Researcher: The target is a SnoaL-like domain-containing protein from Pseudomonadota, or possibly one domain of it: MTDQAFEQLLLRFTAAAEAGDGQAFAACFTPDGIYHDYIYGDHQGHADIAHMLVNLFRRDAGPDYRWEMRDPVCNGRIGYAWSLSSFTSQVPEFAGRSVVIDGMSRFGLRDGLICDYSESVNGGVAMAQLGVAAPRIEKVLQRWAKQLRERPAVQAYLQRPKGRWPGPAQ

The starting binder is a nanobody: QVQLQESGGGLVQAGGSLRLSCAGSGRTSYIPTMAWFRQAPGKEREFVSSINLSTSLTVYRDSVKGRFTIARDNAANAVYLQMNSLKPEDTAVYYCAAYIGIFGGRYWGQGTQVTVSS

Predicted starting complex, target first:
């Protein structure tokens, strides 16, 4: 996949999310694709991904949701972009609060589509803008920390032998 | 704190029907979205259907569309899954899930076994 093709994919991806179009959003993924979301959890396959967008994400972020992927780059199998998004909260507890979030999105790519989506986002910054109380922010971050430690790649990283890192070959 | 209890599982012949129910207990929390997932032996848990309880908007897995119906139970904080034209491939443990508020995460029930014999 070229950088240009990746950019076009990301334009379709964010446009579908802004439109609340679950089918178009899911179509950006391989049939077995996985969306990893810190807030809404993991969603695998087109129906689950459409469910996440339509019944979870757009429920809370509302009709004014905007999402851009900036400076996209890929090596054909992995892509990254700077993610910038904003919304006016529809969550009853925080209704009407304006939020902007940035972060880095990681895209596993196969057959010209996304097979694995994950993100590193400033979730604490989002919760502060919503007015979430500090003890509640801490609870949410502890849950996200647990989710991070449960990832297979992170488990493997945590179990690597000390003093055995060979460094880069060059 | 939300506790979910599934019911209505059992053994049924292919072509038959079952209705699963999921009731949320106790919490004052508003449960705006509920879903059904299933897990067959040796497989990953997979999405079956969801409903937004405020708007009644539904999503279905393609393999169950037209055969299964998710709907709000007349009792508050409850949903059902009407499963018609059941196939052996629908054999799984079915889990109810609730998505409670932003940042509240996803809550799971204990699961109910559905077995479809040929």
């Amino acid at each position: 996949m070229t950088d240009q093709a990746f950019e076009q994919l990301l334009l379709r991806f964010t446009a579908a999310a802004e439109a609340g179009d679950g089918q178009a959003f899911a179509a950006c993924f391989t049939p077995d694709g996985i969306y990893h979301d810190y807030i809404y959890g993991d969603h695998q396959g087109h129906a689950d991904i459409a469910h996440m967008l339509v019944n979870l994400f757009r429920r809370d972020a509302g009709p004014d949701y905007r999402w851009e992927m900036r400076d996209p780059v890929c090596n054909g199998r992995i892509g990254y972009a700077w993610s910038l998004s904003s919304f006016t909260s529809q969550v009853p507890e925080f209704a009407g609060r304006s939020v902007v979030i940035d972060g880095m999105s990681r895209f596993g790519l196969r057959d010209g589509l996304i097979c694995d989506y994950s993100e590193s986002v400033n979730g604490g910054v989002a919760m502060a803008q919503l007015g979430v109380a500090a003890p509640r922010i801490e609870k949410v971050l502890q849950r996200w920390a647990k989710q991070l430690r449960e990832r297979p790649a992170v488990q493997a990283y945590l179990q690597r032998p000390k003093g055995r890192w060979p460094g880069p070959a060059q | 704190q939300v506790q979910l209890q599934e019911s209505g599982g059992g053994l049924v012949q292919a072509g038959g029907s079952l209705r699963l129910s999921c009731a949320g207990s106790g919490r004052t929390s508003y449960i705006p979205t509920m879903a059904w997932f299933r897990q067959a032996p040796g497989k990953e848990r997979e999405f079956v259907s969801s409903i937004n309880l405020s708007t009644s908007l539904t999503v279905y897995r393609d393999s169950v569309k037209g055969r299964f119906t998710i709907a709000r139970d007349n009792a508050a904080n409850a949903v059902y899954l009407q499963m018609n034209s059941l196939k052996p491939e629908d054999t799984a443990v079915y889990y109810c899930a609730a998505y409670i508020g932003i940042f509240g995460g996803r809550y799971w029930g204990q699961g109910t076994q559905v077995t479809v014999s040929s």

Where do they meet?

Modeller: Numbering each chain sequentially, without an antibody scheme, the binder's three CDR loops and framework F47 gather around a helical stretch bearing target H51, N55, L56 and R59. CDR3 also reaches hydrophobic target residues, including I39, V91 and M127. All structures and outcomes here come from computation, not experiment.

Researcher: Is T to S at position 33 predicted to bind better, worse or the same as the starting design?

Modeller: Far worse. In CDR1, T33 lies against target N55 and L56 and hydrogen-bonds to R59 and the N55 backbone. Serine only grazes them, and despite new contacts elsewhere, binder L57 loses its backbone hydrogen bond to target N55. Threonine's methyl may both fill space and orient the hydroxyl.

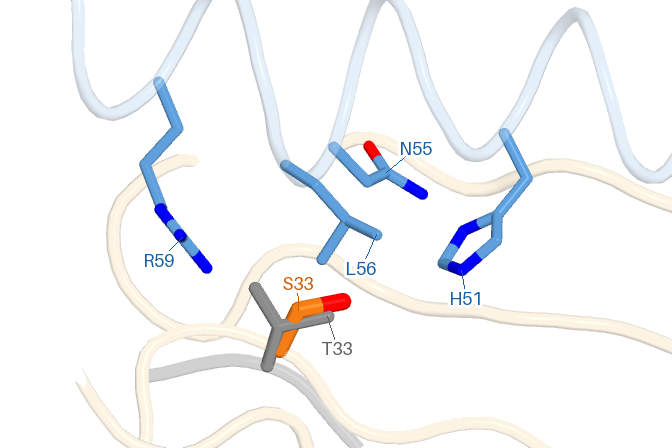
T to S at position 33, with the old side chain gray, the new one orange, and target H51, N55, L56 and R59 blue. These views use one predicted model apiece and draw its polar contacts as dashes; the text counts only contacts that most of the models share.

Researcher: Tag the prediction for F to K at position 103: better, worse or tie.

Modeller: Worse, by a wide margin. F103 in CDR3 nestles among target I39, M127, L130 and V140, its backbone hydrogen-bonding to R143. The lysine candidate cannot be placed reliably, plausibly because burying a charge among those hydrophobic residues is costly.

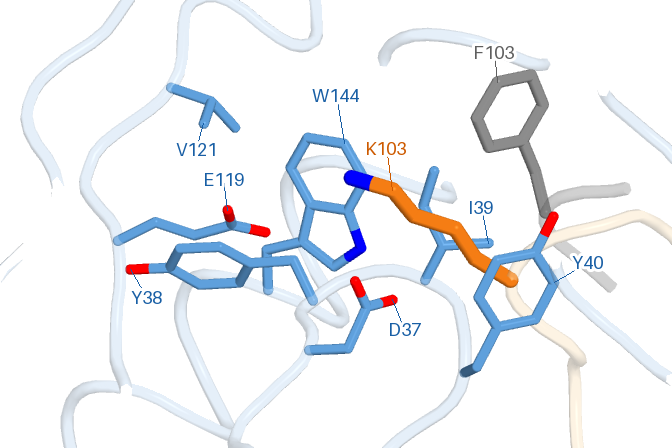
F to K at position 103, overlaid on the earlier pose, near target I39, Y40, V121 and W144.

Researcher: True or false: G to I at position 105 costs predicted binding.

Modeller: True, a great deal. Neither residue makes a stable target contact from this CDR3 position, but the binder shifts and its F103 loses target L130. A branched side chain may disturb a loop shape that glycine permits.

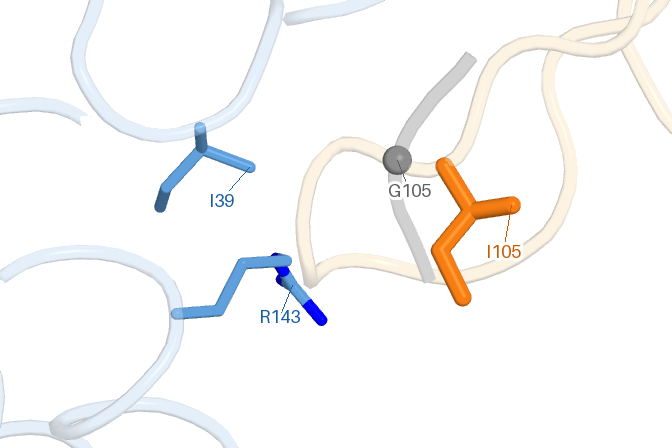
G to I at position 105, with target I39 and R143.

Researcher: Would N to H at position 52 improve on the current lead?

Modeller: No, it is predicted to be a lateral change. N52 in CDR2 skims target N55 and R59, while histidine rests against R59. That added contact brings no evident benefit, so asparagine stays.

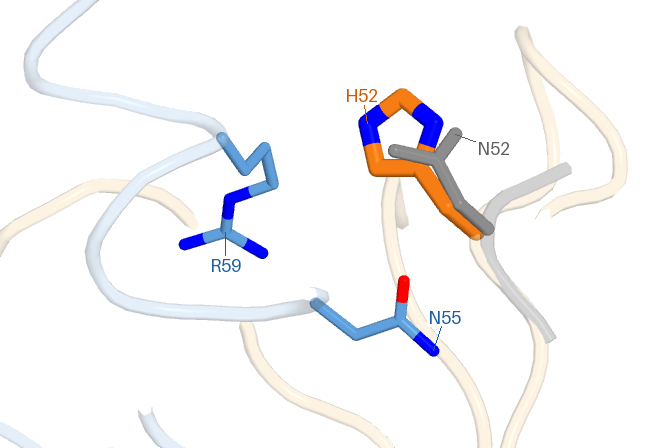
N to H at position 52, with target N55 and R59.

Researcher: Evaluate T to W at position 33.

Modeller: It probably underperforms the current lead badly. No dependable binding arrangement emerges. The indole is likely too bulky for threonine's place beside target N55 and L56, and it lacks the hydroxyl. Together with serine, this suggests a closely fitted position.

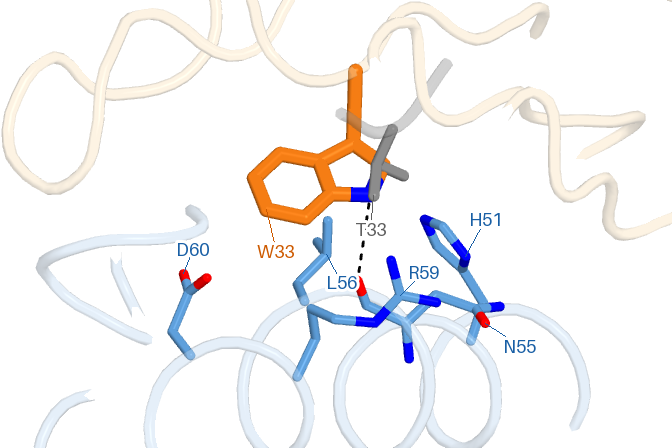
T to W at position 33, with target N55, L56 and R59.

Researcher: Is Y to R at position 99 expected to bind less well?

Modeller: Yes, much less well. Y99 in CDR3 hydrogen-bonds to target H51 and lies against H51 and L56. With arginine, the binder's placement is uncertain. A flexible, charged chain presumably cannot replace the ring's fit.

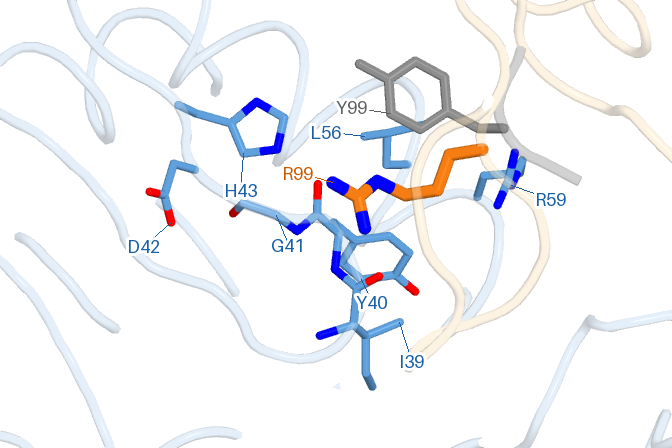
Y to R at position 99, overlaid on the earlier pose, near target H43, L56 and R59.

Researcher: Is S to H at position 50 better, worse or the same?

Modeller: Far worse in the prediction. S50 in CDR2 sits against target H51 and hydrogen-bonds to both H51 and N55. Histidine yields no convincing complex, perhaps because a ring cannot fit where the small hydroxyl bridges them.

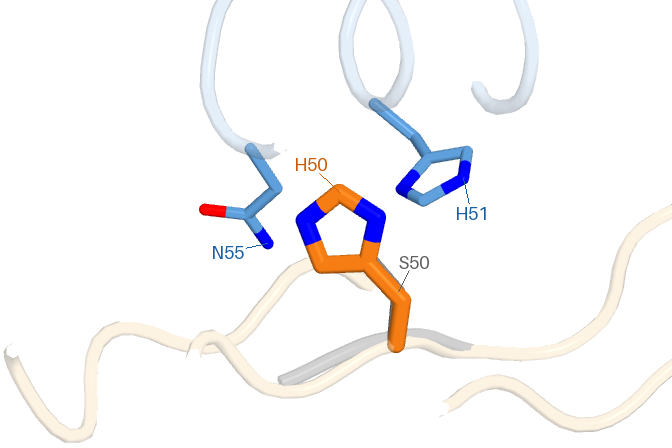
S to H at position 50, overlaid on the earlier pose, near target H51 and N55.

Researcher: How would you tag G to F at position 105?

Modeller: Predicted worse, though less severely than isoleucine. Phenylalanine reaches target R143, where glycine has no lasting contact, and binder V59 gains target V54. These gains do not explain the loss; again, the loop may need glycine's flexibility.

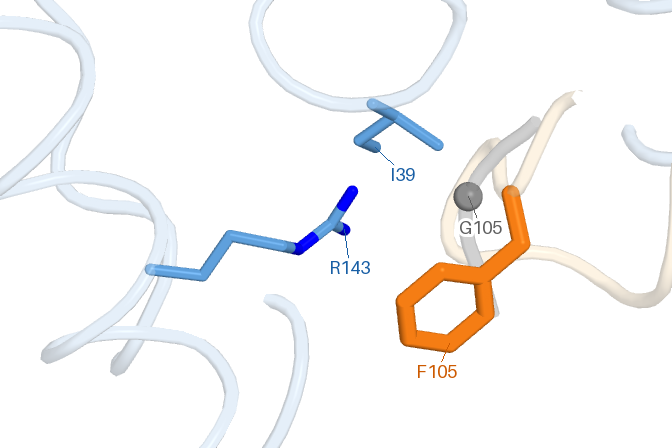
G to F at position 105, with target I39 and R143.

Researcher: True or false: I to M at position 102 costs binding.

Modeller: False; it gains predicted binding and becomes the current lead. I102 in CDR3 touches target V91 and F94. Methionine keeps V91 and trades F94 for I39, D60 and F87. Its longer, unbranched chain seems to reach further into this largely hydrophobic patch.

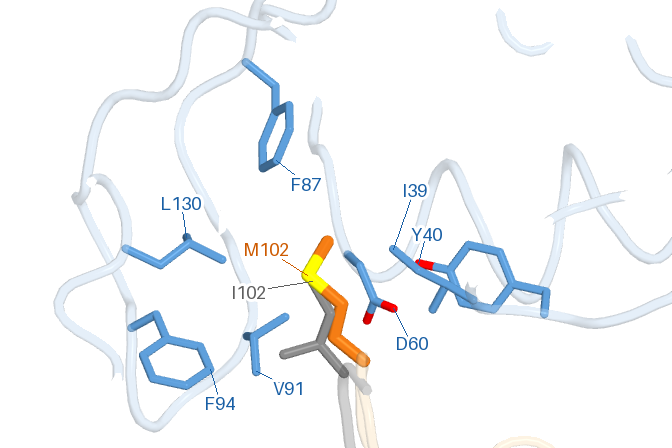
I to M at position 102, with target I39, D60, F87, V91 and F94.

Researcher: With M102 in place, would Y to R at position 99 be an improvement?

Modeller: No, a large predicted setback. Here Y99 rests on target H51 and L56, with a backbone hydrogen bond to R59. Arginine again leaves the complex unresolved, so M102 apparently cannot compensate for the missing ring.

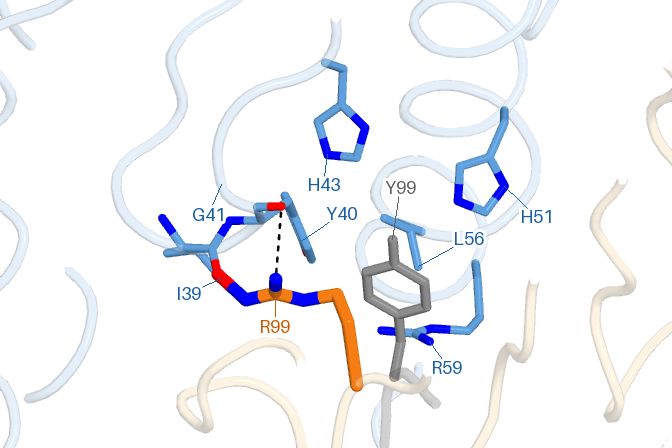
Y to R at position 99, with target H51, L56 and R59.

Researcher: How does T to W at position 33 compare with this lead?

Modeller: It probably falls far short. T33 still contacts target L56 and hydrogen-bonds to the N55 backbone, whereas tryptophan gives no trustworthy placement. Crowding remains the likely cause.

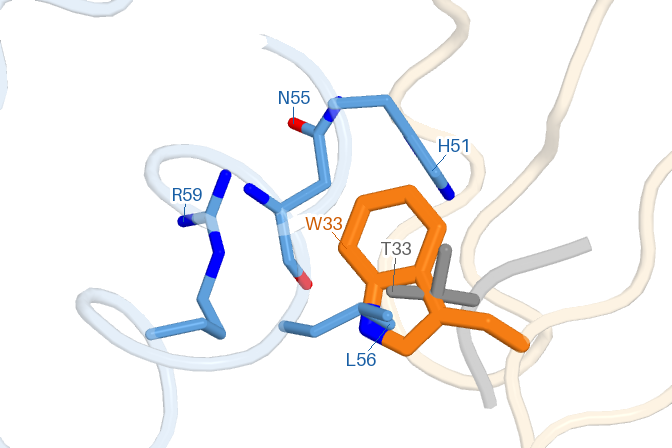
T to W at position 33, with target H51, N55, L56 and R59.

Researcher: Does V to Q at position 59 weaken modelled binding?

Modeller: Yes, greatly. V59 in CDR2 leans on target H51. Glutamine keeps that contact and adds target A50, but binder L57 loses its backbone hydrogen bond to target N55. The longer, polar chain may unsettle CDR2 against the helix.

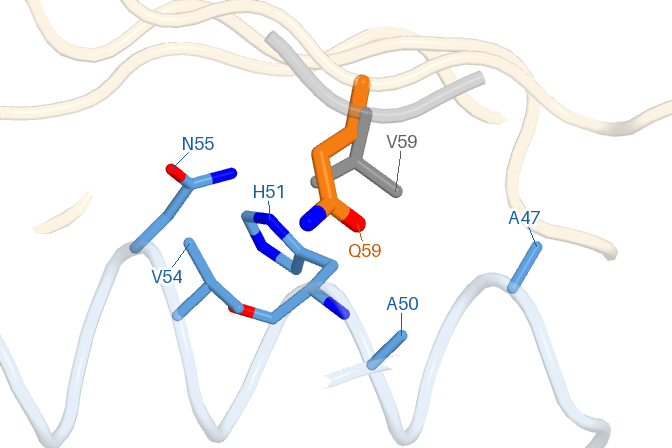
V to Q at position 59, with target A50, H51, V54 and N55.

Researcher: Is I to Q at position 51 better, worse or the same?

Modeller: About the same, as computed. Either residue at this CDR2 position only brushes target N55. Binder F37 gains target D48 and binder F103 gains target W144, but without a clear advantage, so isoleucine stays.

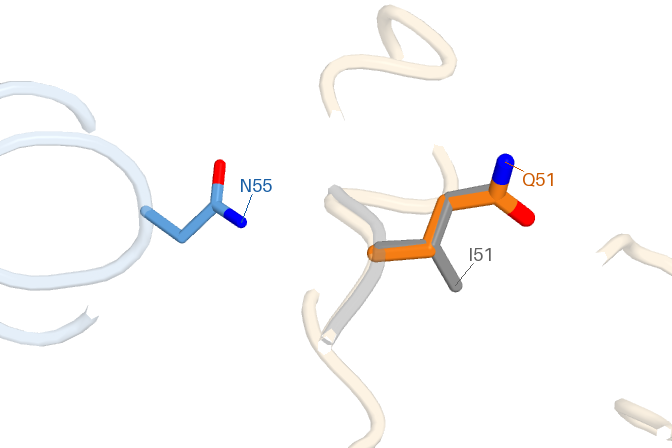
I to Q at position 51, with target N55.

Researcher: Better, worse or tie for Y to G at position 99?

Modeller: Predicted much worse. Glycine removes the ring lying against target H51 and L56, and no reliable arrangement remains. Since arginine also fares poorly, the ring's fit probably matters, beyond simply avoiding a charge.

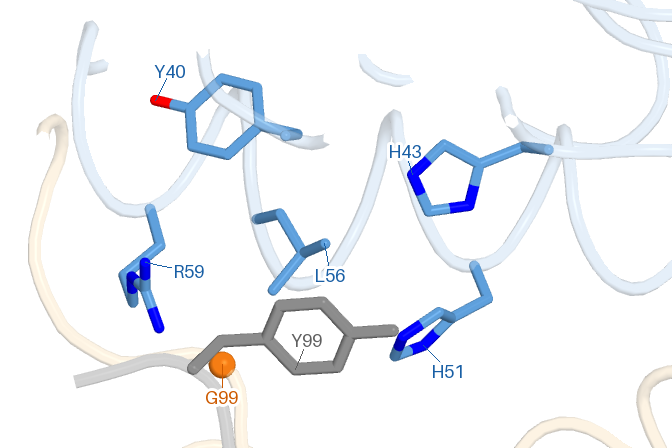
Y to G at position 99, with target H51, L56 and R59.

Researcher: True or false: S to P at position 50 costs binding.

Modeller: True, predicted binding drops sharply. Proline has no hydroxyl for target H51 and N55 and may distort the backbone; the candidate has no well-defined placement. Like histidine, it points to a need for a small hydrogen-bonding side chain.

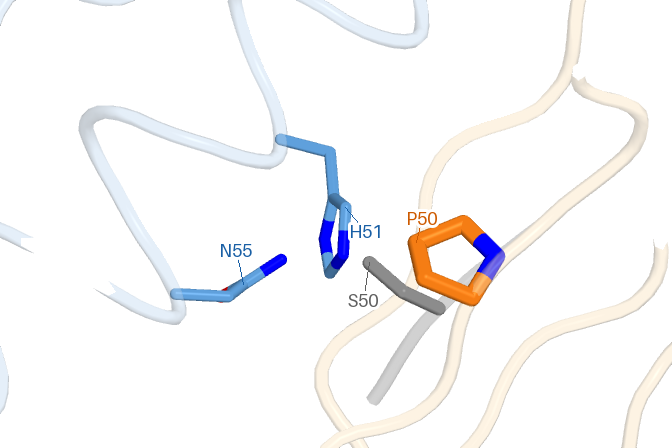
S to P at position 50, with target H51 and N55.

Researcher: Would G to Y at position 101 improve on the current lead?

Modeller: Yes, a predicted improvement, and it is carried forward. G101 in CDR3 hardly reaches target R59, while tyrosine lies against R59, V91 and P92. Backbone hydrogen bonds appear from binder I100 to target R59 and from binder M102 to target D60, although binder Y30 loses target P92. The ring may fill spare space and steady the loop.

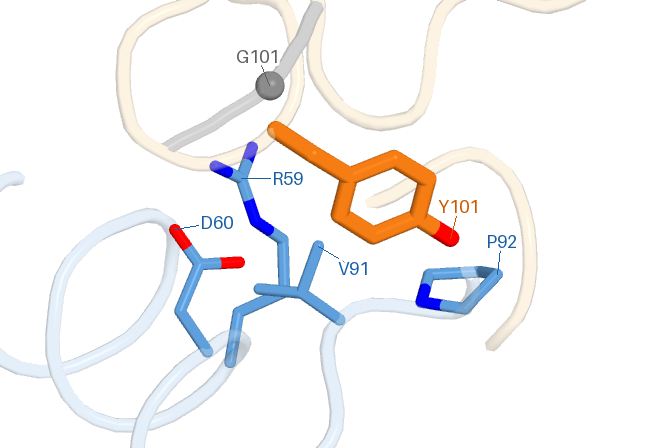
G to Y at position 101, with target R59, D60, V91 and P92.

Researcher: Evaluate S to F at position 29.

Modeller: It probably matches the current lead, so serine stays. Neither residue holds a target contact from this CDR1 position, which likely leaves the added ring nothing to contribute.

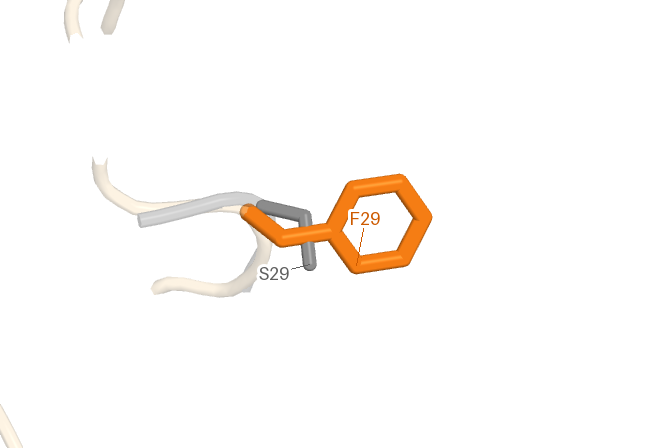
S to F at position 29, with no target residue close enough to draw.

Researcher: Which design comes out best overall?

Modeller: The one combining I to M at position 102 with G to Y at position 101. Its interface is modelled with confidence, and it is predicted to bind far better than the start: QVQLQESGGGLVQAGGSLRLSCAGSGRTSYIPTMAWFRQAPGKEREFVSSINLSTSLTVYRDSVKGRFTIARDNAANAVYLQMNSLKPEDTAVYYCAAYIYMFGGRYWGQGTQVTVSS

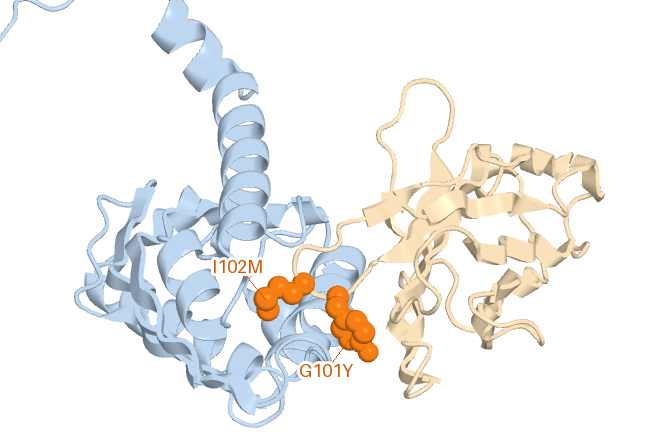
The whole final complex, with the target pale blue, the binder pale orange, and the substituted side chains Y101 and M102 as orange spheres.

Researcher: What does this target want from a binder?

Modeller: Along the target's helical stretch, the predictions favor a close fit. They prefer small hydroxyl-bearing residues at two binder positions, threonine at 33 and serine at 50, to hydrogen-bond with target H51, N55 and R59. They also favor aromatic Y99 against target H51 and L56, and compact V59 beside target H51. Binder F47 and L57 support this face, though neither is varied.

In CDR3, they favor tyrosine at 101 against target R59, V91 and P92, flexible, hydrophobic methionine at 102 reaching target I39 and F87, and phenylalanine at 103 among target M127, L130 and V140. Glycine is preferred at 105 despite making no steady contact.

They disfavor a positive charge at binder position 99 or 103, removing the ring at 99, resizing 33, histidine or proline at 50, glutamine at 59, and bulk at 105. An extra contact alone is not enough: the predicted gains come from fitting CDR3 more fully to the target while preserving the hold on the helix.